Designing a nanobody against Deferribacter adenosylcobinamide kinase

Target sequence: MVTLITGGIKSGKTDFASKLALKYTNRAYLATAEPIDEEMVKRINKHKAERGNLFHTLEEPIDIHKALKNSSVFEVILIDCMTTWLANLFHYKKDIEEYTTYLLQTISSLNFDIIIITNEVGFGVIPLDSMTRKYVDTLGILNQKIAALADKCFLLVAGIPIKIK

Starting nanobody (both chains numbered sequentially, with no antibody scheme): QVQLQESGGGLVQAGGSLRLSCAASGSISGIYYAGWYRQAPGKEREFVAAINWGGSTNYADSVKGRFTISRDNAKNTVYLQMNSLKPEDTAVYYCAVNPRPFGFDFYWGQGTQVTVSS

Co-folded model of the target and the binder:
Amino acid sequence: MVTLITGGIKSGKTDFASKLALKYTNRAYLATAEPIDEEMVKRINKHKAERGNLFHTLEEPIDIHKALKNSSVFEVILIDCMTTWLANLFHYKKDIEEYTTYLLQTISSLNFDIIIITNEVGFGVIPLDSMTRKYVDTLGILNQKIAALADKCFLLVAGIPIKIK
Amino acid sequence: QVQLQESGGGLVQAGGSLRLSCAASGSISGIYYAGWYRQAPGKEREFVAAINWGGSTNYADSVKGRFTISRDNAKNTVYLQMNSLKPEDTAVYYCAVNPRPFGFDFYWGQGTQVTVSS
């Protein structure tokens, strides 16, 4: 079972995704964020503390396909998030097509459930900067490819989930 | 390199108790995730109990109130106390351990048989 959760910043995606995952007994949280400044470090540490009582936390900013393949001990893995994961790939100049292919192939072959958090990019202005445009386009295409594999898709608006698949 | 050895299985009458042990050896500095799983003949392996890094525990509904997972980090050993055993608890029991914080290196034991007679 693959569930995709999309929406804007502060739309309630993480809370909704966590509620879905809490219906499973043996659950993990796959964090893709890296600490890049003091504010991000504080947010990461706060989330780790909160999750430590409810989830087993896995950390992997790049090779998430390997983390998923090696984690069949869990009934569900909540991946937070594609937005940050793709940003990591751009930052470290990874082959986007290759890594996207690894992820989609891995998702298709898992014998446990996953919940994937991403950002919606279809309602914003077109960025002036060419690298930002490429990132936004790439994330939109990645979201489409994940949604095609997903069994359920939700759009979060102001804390309210709308089932769109 | 980590090796796991389960022990403490055997034959027990319904209503009885057993304590399973899972000892980890090799290149290990701690137990950051431990879980017990079981597989009955002709069935898929199922989750039984887990203990997370922070000491929080989770149990399958079928064993809540009867089974207790614990660990002894000084001995690198995980335990499953099984009380009020039922014939439906008959299975091979496996432990799984992650010796790294936040990593995804999971090691499995070879299993120990638990048989509950009616």

All structures and outcomes described here were computed, and none was measured in an experiment.

1. The first mutant changed the binder's serine 56 to lysine, asparagine 58 to tyrosine and tyrosine 59 to isoleucine in CDR2, and phenylalanine 106 to threonine in CDR3. Ser56 had touched target Asn53, Asn58 and, faintly, Tyr59 had met target Thr25, and Phe106 had covered target Ser71, Val73 and Phe74. The set was predicted to be very harmful. No reliable complex emerged; removing a ring from a largely nonpolar patch was one possible cause.

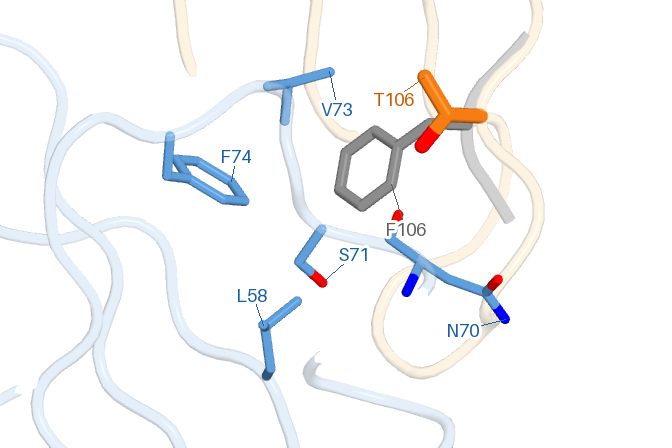
Phenylalanine 106 to threonine, overlaid on the earlier pose near target Ser71, Val73 and Phe74, with the old side chain gray, the new one orange and target residues blue. The close-ups each come from a single predicted structure, whose polar contacts are dashed; only those that persist from model to model count as bonds in the text.

2. Four swaps came together: tyrosine 33 to leucine in CDR1, with phenylalanine 102 to tyrosine, phenylalanine 104 to isoleucine and phenylalanine 106 to glutamine in CDR3. Tyr33 had hydrogen-bonded to target Asn26 and rested against His56, Val73 and Phe74. Phe102 had lain along target Thr57 and Glu59, Phe104 against target Glu60, Lys66, Ala67 and Asn70, and Phe106 beside target Val73. Affinity was expected to fall sharply. The pose became uncertain, plausibly because three contacting rings vanished at once.

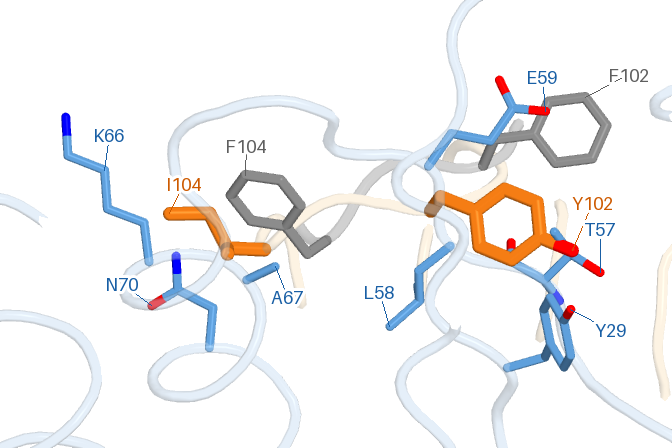
Phenylalanine 104 to isoleucine and phenylalanine 102 to tyrosine, overlaid on the earlier pose near target Thr57, Glu59 and Lys66.

3. This mutant combined glycine 30 to serine, asparagine 52 to tyrosine, asparagine 58 to aspartate and phenylalanine 104 to tryptophan. Gly30 in CDR1 had no stable contact, Asn52 in CDR2 had touched target His56, Asn58 target Thr25, and Phe104 the target helix around Ala67. The combination was expected to reduce affinity greatly. With no dependable pose, the loss could not be traced to one swap.

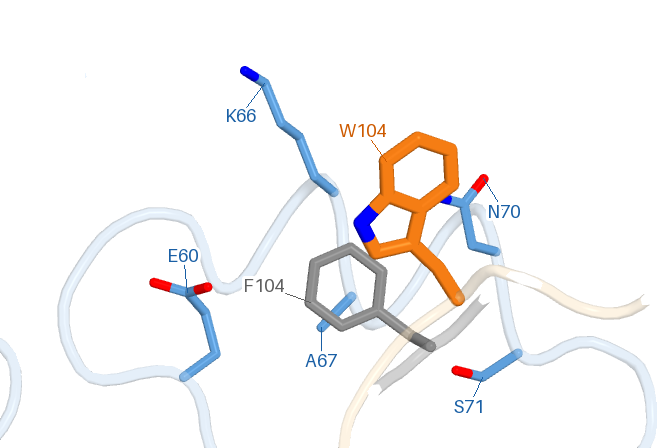
Phenylalanine 104 to tryptophan, overlaid on the earlier pose near target Glu60, Lys66 and Asn70.

4. Next, asparagine 52 to tyrosine was tried alone, replacing a residue that had reached only target His56. It was expected to enhance affinity greatly, and this mutant became the best design so far. Tyr52 hydrogen-bonded to target Asn26 and the Arg27 backbone while lying against Leu54, Phe55 and His56. The binder's Ser56 and Asn58 also gained hydrogen bonds to the backbones of target Asn53 and Thr25, respectively. The longer side chain probably bridged neighboring target strands, offering both a broad ring and a polar tip. Its companions in mutant 3 had apparently masked this benefit.

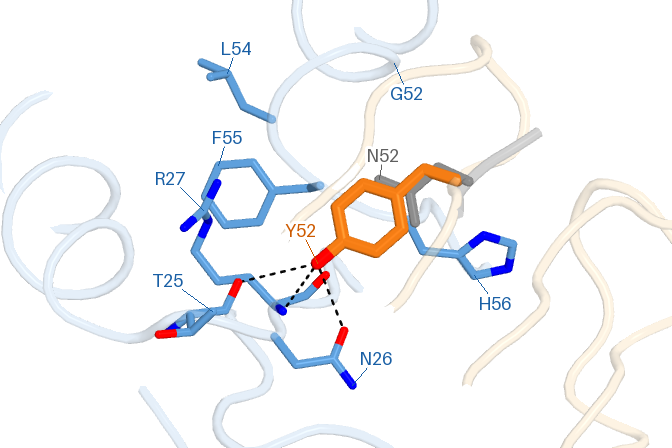
Asparagine 52 to tyrosine, with target Asn26, Arg27, Leu54, Phe55 and His56.

5. Tyrosine 33 to lysine was paired with phenylalanine 106 to isoleucine. Both rings had rested on target Val73 and Phe74, and Tyr33 had also bonded to target Asn26. The prediction was that this pair would be very harmful. No trustworthy arrangement was found, perhaps because the nonpolar patch lost aromatic cover from two sides.

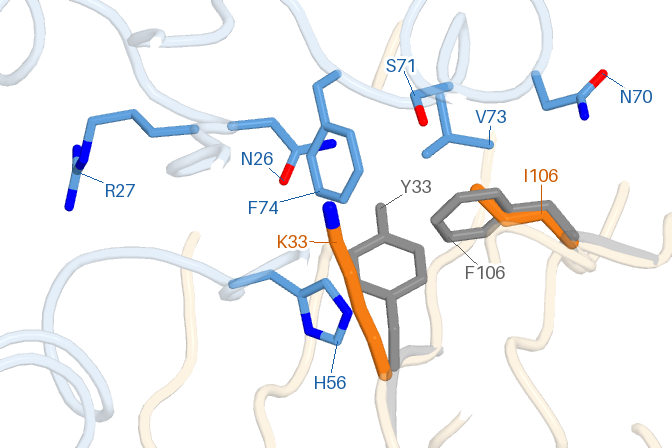
Tyrosine 33 to lysine and phenylalanine 106 to isoleucine, overlaid on the earlier pose near target Asn26, Val73 and Phe74.

6. The swaps here were asparagine 58 to valine and phenylalanine 104 to tyrosine. Asn58 had touched target Thr25 and bonded to its backbone, while Phe104 had leaned on target Glu60, Lys66, Ala67 and Asn70. Together they were predicted to be helpful, and both were carried forward. Val58 gave up the hydrogen bond but stayed against Thr25. Tyr104 kept the ring's contacts and added a hydrogen bond to Glu60, whose carboxylate is a natural partner for a hydroxyl. Either swap, or both, could have supplied the gain.

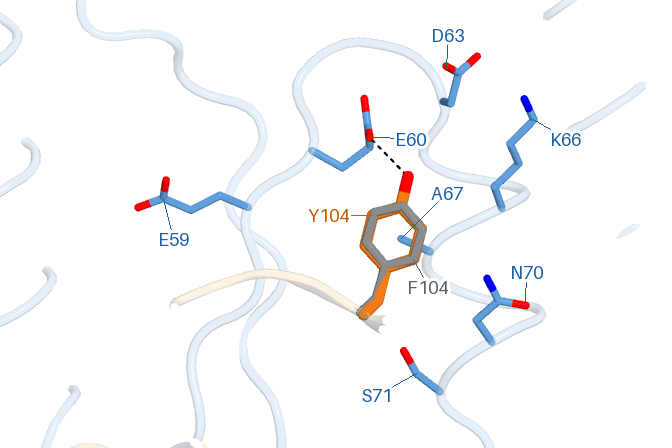
Phenylalanine 104 to tyrosine, with target Glu60, Lys66, Ala67 and Asn70.

7. A single swap, valine 58 to glutamate, altered the residue resting on target Thr25. It was expected to reduce affinity severely. The model could not place the binder with confidence. Since asparagine and valine had both been accommodated, the site probably preferred a compact, uncharged side chain.

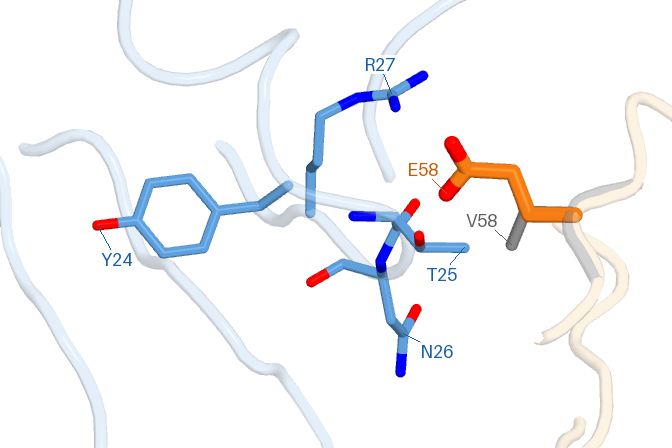
Valine 58 to glutamate, overlaid on the earlier pose near target Thr25 and Asn26.

8. Valine 58 to glutamate returned with alanine 34 to glycine, asparagine 98 to glycine and tyrosine 104 to phenylalanine. Ala34 in CDR1 had no lasting contact and Asn98 in CDR3 had only grazed target His56, whereas Val58 had met target Thr25 and Tyr104 had bonded to target Glu60. This mutant was predicted to be very harmful and had no reliable pose. Glu58 alone had done as much, so little could be learned about the others.

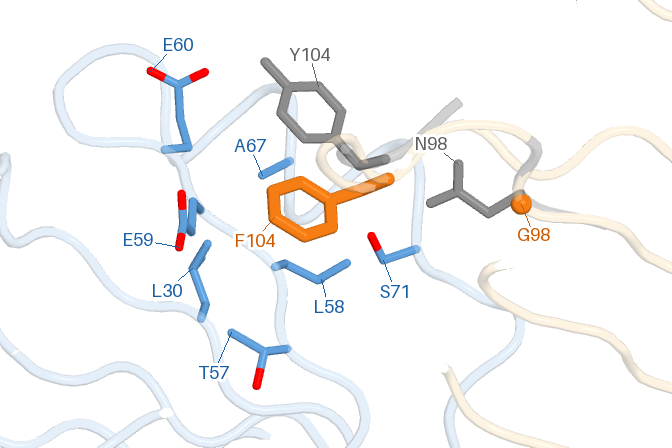
Tyrosine 104 to phenylalanine and asparagine 98 to glycine, overlaid on the earlier pose near target Leu58, Glu60 and Ala67.

9. Glycine 30 to serine was combined with three CDR2 swaps: tryptophan 53 to phenylalanine, serine 56 to glycine and tyrosine 59 to phenylalanine. Gly30 had no regular partner, Trp53 and Tyr59 had brushed target His56 and Thr25, respectively, and Ser56 had bonded to the backbone of target Asn53. The set was expected to enhance affinity, and all four joined the best design so far. Phe53 settled against target Ile44, His56 and Thr57, while Ser30, Gly56 and Phe59 made little or no contact. In CDR3, Pro101 gained target Met40, and Phe102 traded target Lys48 for Arg43. The smaller ring at 53 may have fitted better between target helix and strand, although no mutant isolated it.

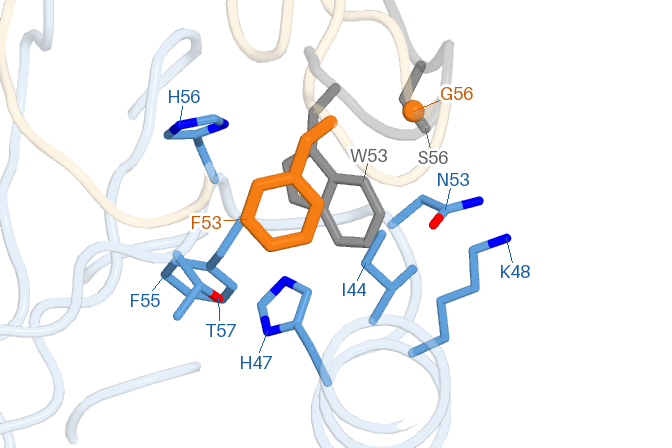
Tryptophan 53 to phenylalanine and serine 56 to glycine, with target Ile44, Asn53, His56 and Thr57.

10. This mutant carried glycine 55 to asparagine, glycine 56 to isoleucine, proline 101 to methionine and phenylalanine 106 to threonine. Both CDR2 glycines had skimmed target Asn53, Pro101 had touched target Met40, and Phe106 had covered target Asn70, Ser71, Val73 and Phe74. A steep drop in affinity was predicted, with no convincing complex. Glycine and proline often set loop shape, so altered loops may have compounded the missing ring.

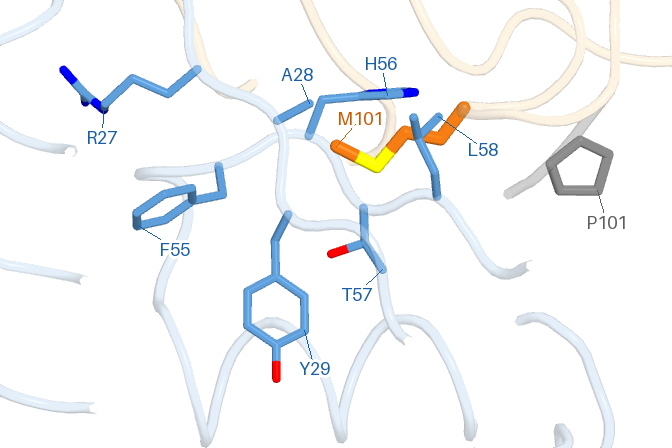
Proline 101 to methionine, overlaid on the earlier pose near target Tyr29, His56 and Thr57.

11. Alanine 34 to glycine, on its own, removed a methyl group that had no consistent target contact. The swap was predicted to be harmless but brought no gain and was not kept. Gly34 likewise stayed clear of the target, and the binder's Phe106 lost its contact with target Asn70, apparently at little cost.

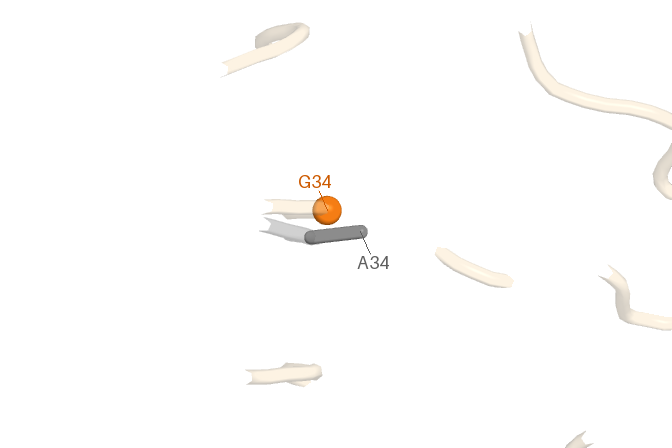
Alanine 34 to glycine, with no target residue near enough to draw.

12. Asparagine 98 to serine changed a CDR3 residue that by now had no stable target contact. It was expected to reduce affinity drastically, and the pose became unreliable. The contacts did not explain this; Asn98 may have supported the shape of its loop.

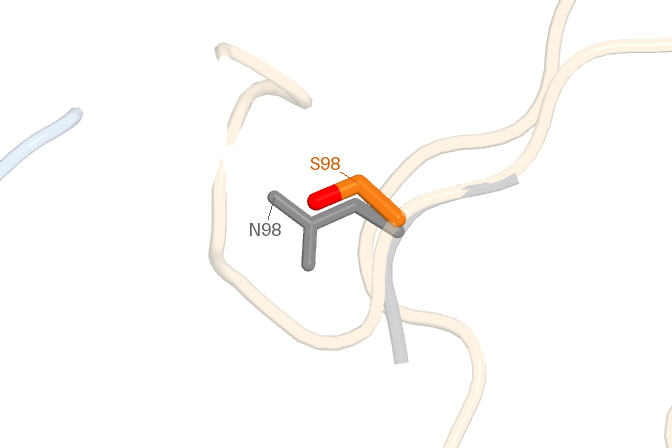
Asparagine 98 to serine, overlaid on the earlier pose, with no target residue near enough to draw.

13. Tyrosine 33 to arginine and tyrosine 104 to aspartate replaced the rings bonded to target Asn26 and Glu60, respectively. The pair was predicted to be very harmful. No credible pose remained. Both swaps exchanged a ring for a charge, and Asp104 might also have been repelled by target Glu60.

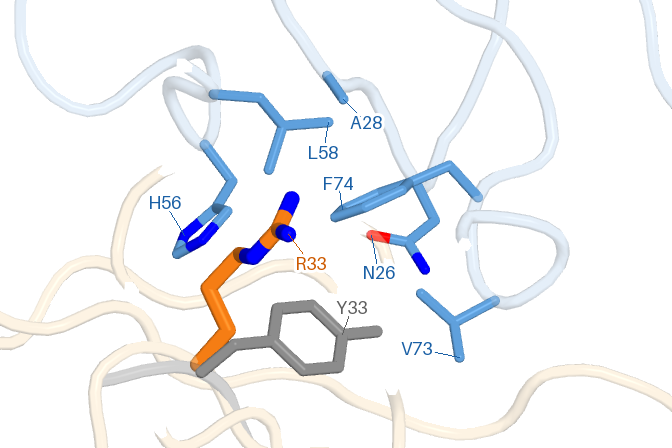
Tyrosine 33 to arginine, overlaid on the earlier pose near target Asn26, His56 and Phe74.

14. Tyrosine 33 to lysine was then tested alone, at the position joining target Asn26 to His56, Val73 and Phe74. A large loss of affinity was expected, and the binder had no well-defined placement. The site probably needed tyrosine's flat ring and hydroxyl, a combination that lysine, arginine and leucine all lacked.

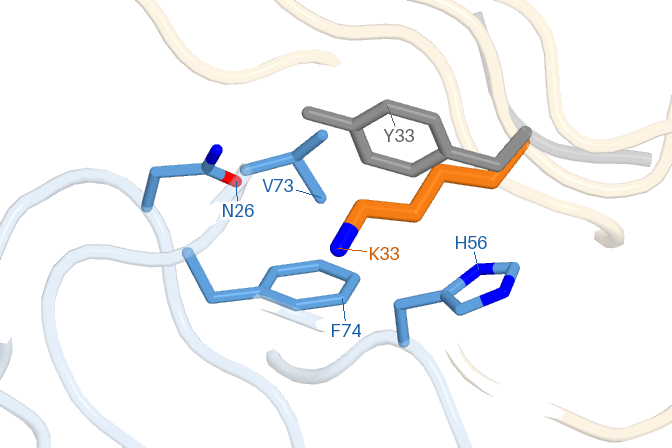
Tyrosine 33 to lysine, overlaid on the earlier pose near target Asn26, His56, Val73 and Phe74.

15. Tyrosine 52 to serine accompanied glycine 54 to aspartate, valine 58 to asparagine and tyrosine 104 to phenylalanine. Tyr52 had bonded to target Asn26 and Arg27, the Gly54 backbone to target Lys48, and Tyr104 to target Glu60, while Val58 had touched target Thr25. These swaps were expected to reduce affinity greatly, leaving no dependable pose. Losing Tyr52 was a likely contributor, given its effect in mutant 4.

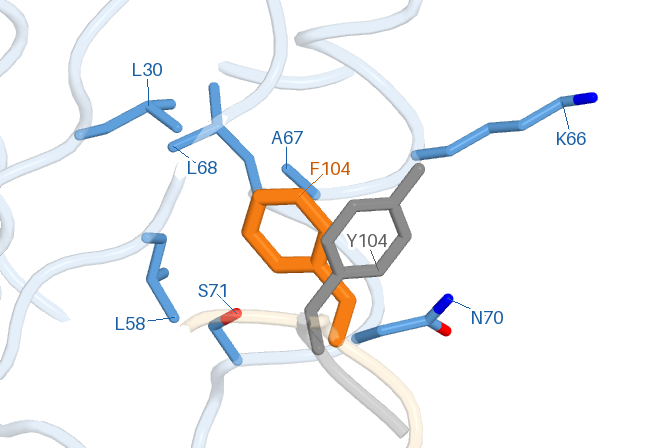
Tyrosine 104 to phenylalanine, overlaid on the earlier pose near target Lys66, Ala67 and Asn70.

16. This mutant brought together tyrosine 52 to leucine, glycine 56 to arginine, phenylalanine 59 to tyrosine and tyrosine 104 to arginine. Tyr52 and Tyr104 had anchored the binder at target Asn26 and Glu60, whereas Gly56 and Phe59 had only brushed target Asn53 and Thr25. The set was predicted to be very harmful, and no reliable complex formed in the model. Leucine could not reproduce Tyr52's hydrogen bonds, and any attraction between Arg104 and target Glu60 was apparently insufficient.

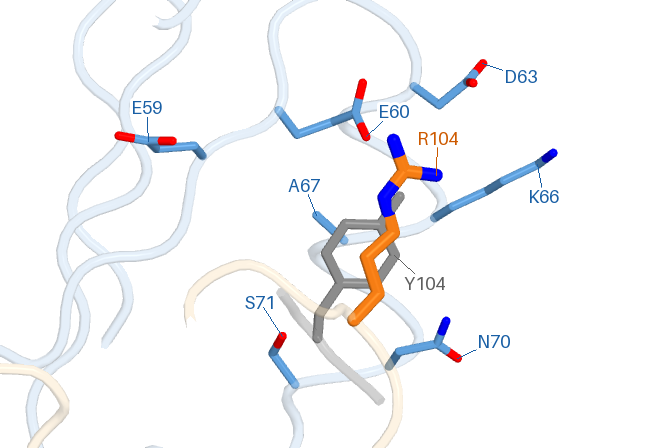
Tyrosine 104 to arginine, overlaid on the earlier pose near target Glu60, Asp63 and Lys66.

The best design overall was mutant 9, with a confidently modeled interface and an expected affinity far above that of the start. It carried Ser30, Tyr52, Phe53, Gly56, Val58, Phe59 and Tyr104.

Final sequence: QVQLQESGGGLVQAGGSLRLSCAASGSISSIYYAGWYRQAPGKEREFVAAIYFGGGTVFADSVKGRFTISRDNAKNTVYLQMNSLKPEDTAVYYCAVNPRPFGYDFYWGQGTQVTVSS

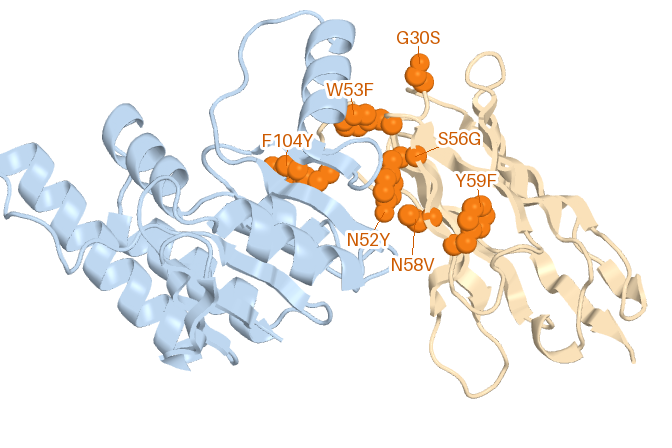
The whole final complex, with the target pale blue, the binder pale orange and side chains that differ from the start as orange spheres.

For this target, the predictions favored aromatic rings, with hydroxyls where a polar partner lay within reach. The clearest cases were binder Tyr33 and Tyr52, which both bonded to target Asn26 and lay against His56. Binder Tyr104 reached target Glu60, Phe53 met target Ile44, Phe102 paired its backbone with that of target Glu59, and Phe106 covered target Val73 and Phe74. The binder's framework residues Tyr37, Phe47 and Trp108 completed the contacts around target Thr25, Asn26 and Val73.

The predictions also favored a compact, neutral residue at binder position 58 and keeping Asn98 despite its lack of steady contact. The swaps to avoid on their own evidence were lysine at 33, glutamate at 58 and serine at 98. Every mutant that put a nonaromatic residue at 104 or 106, or removed Tyr52, also fared badly, though always alongside other swaps.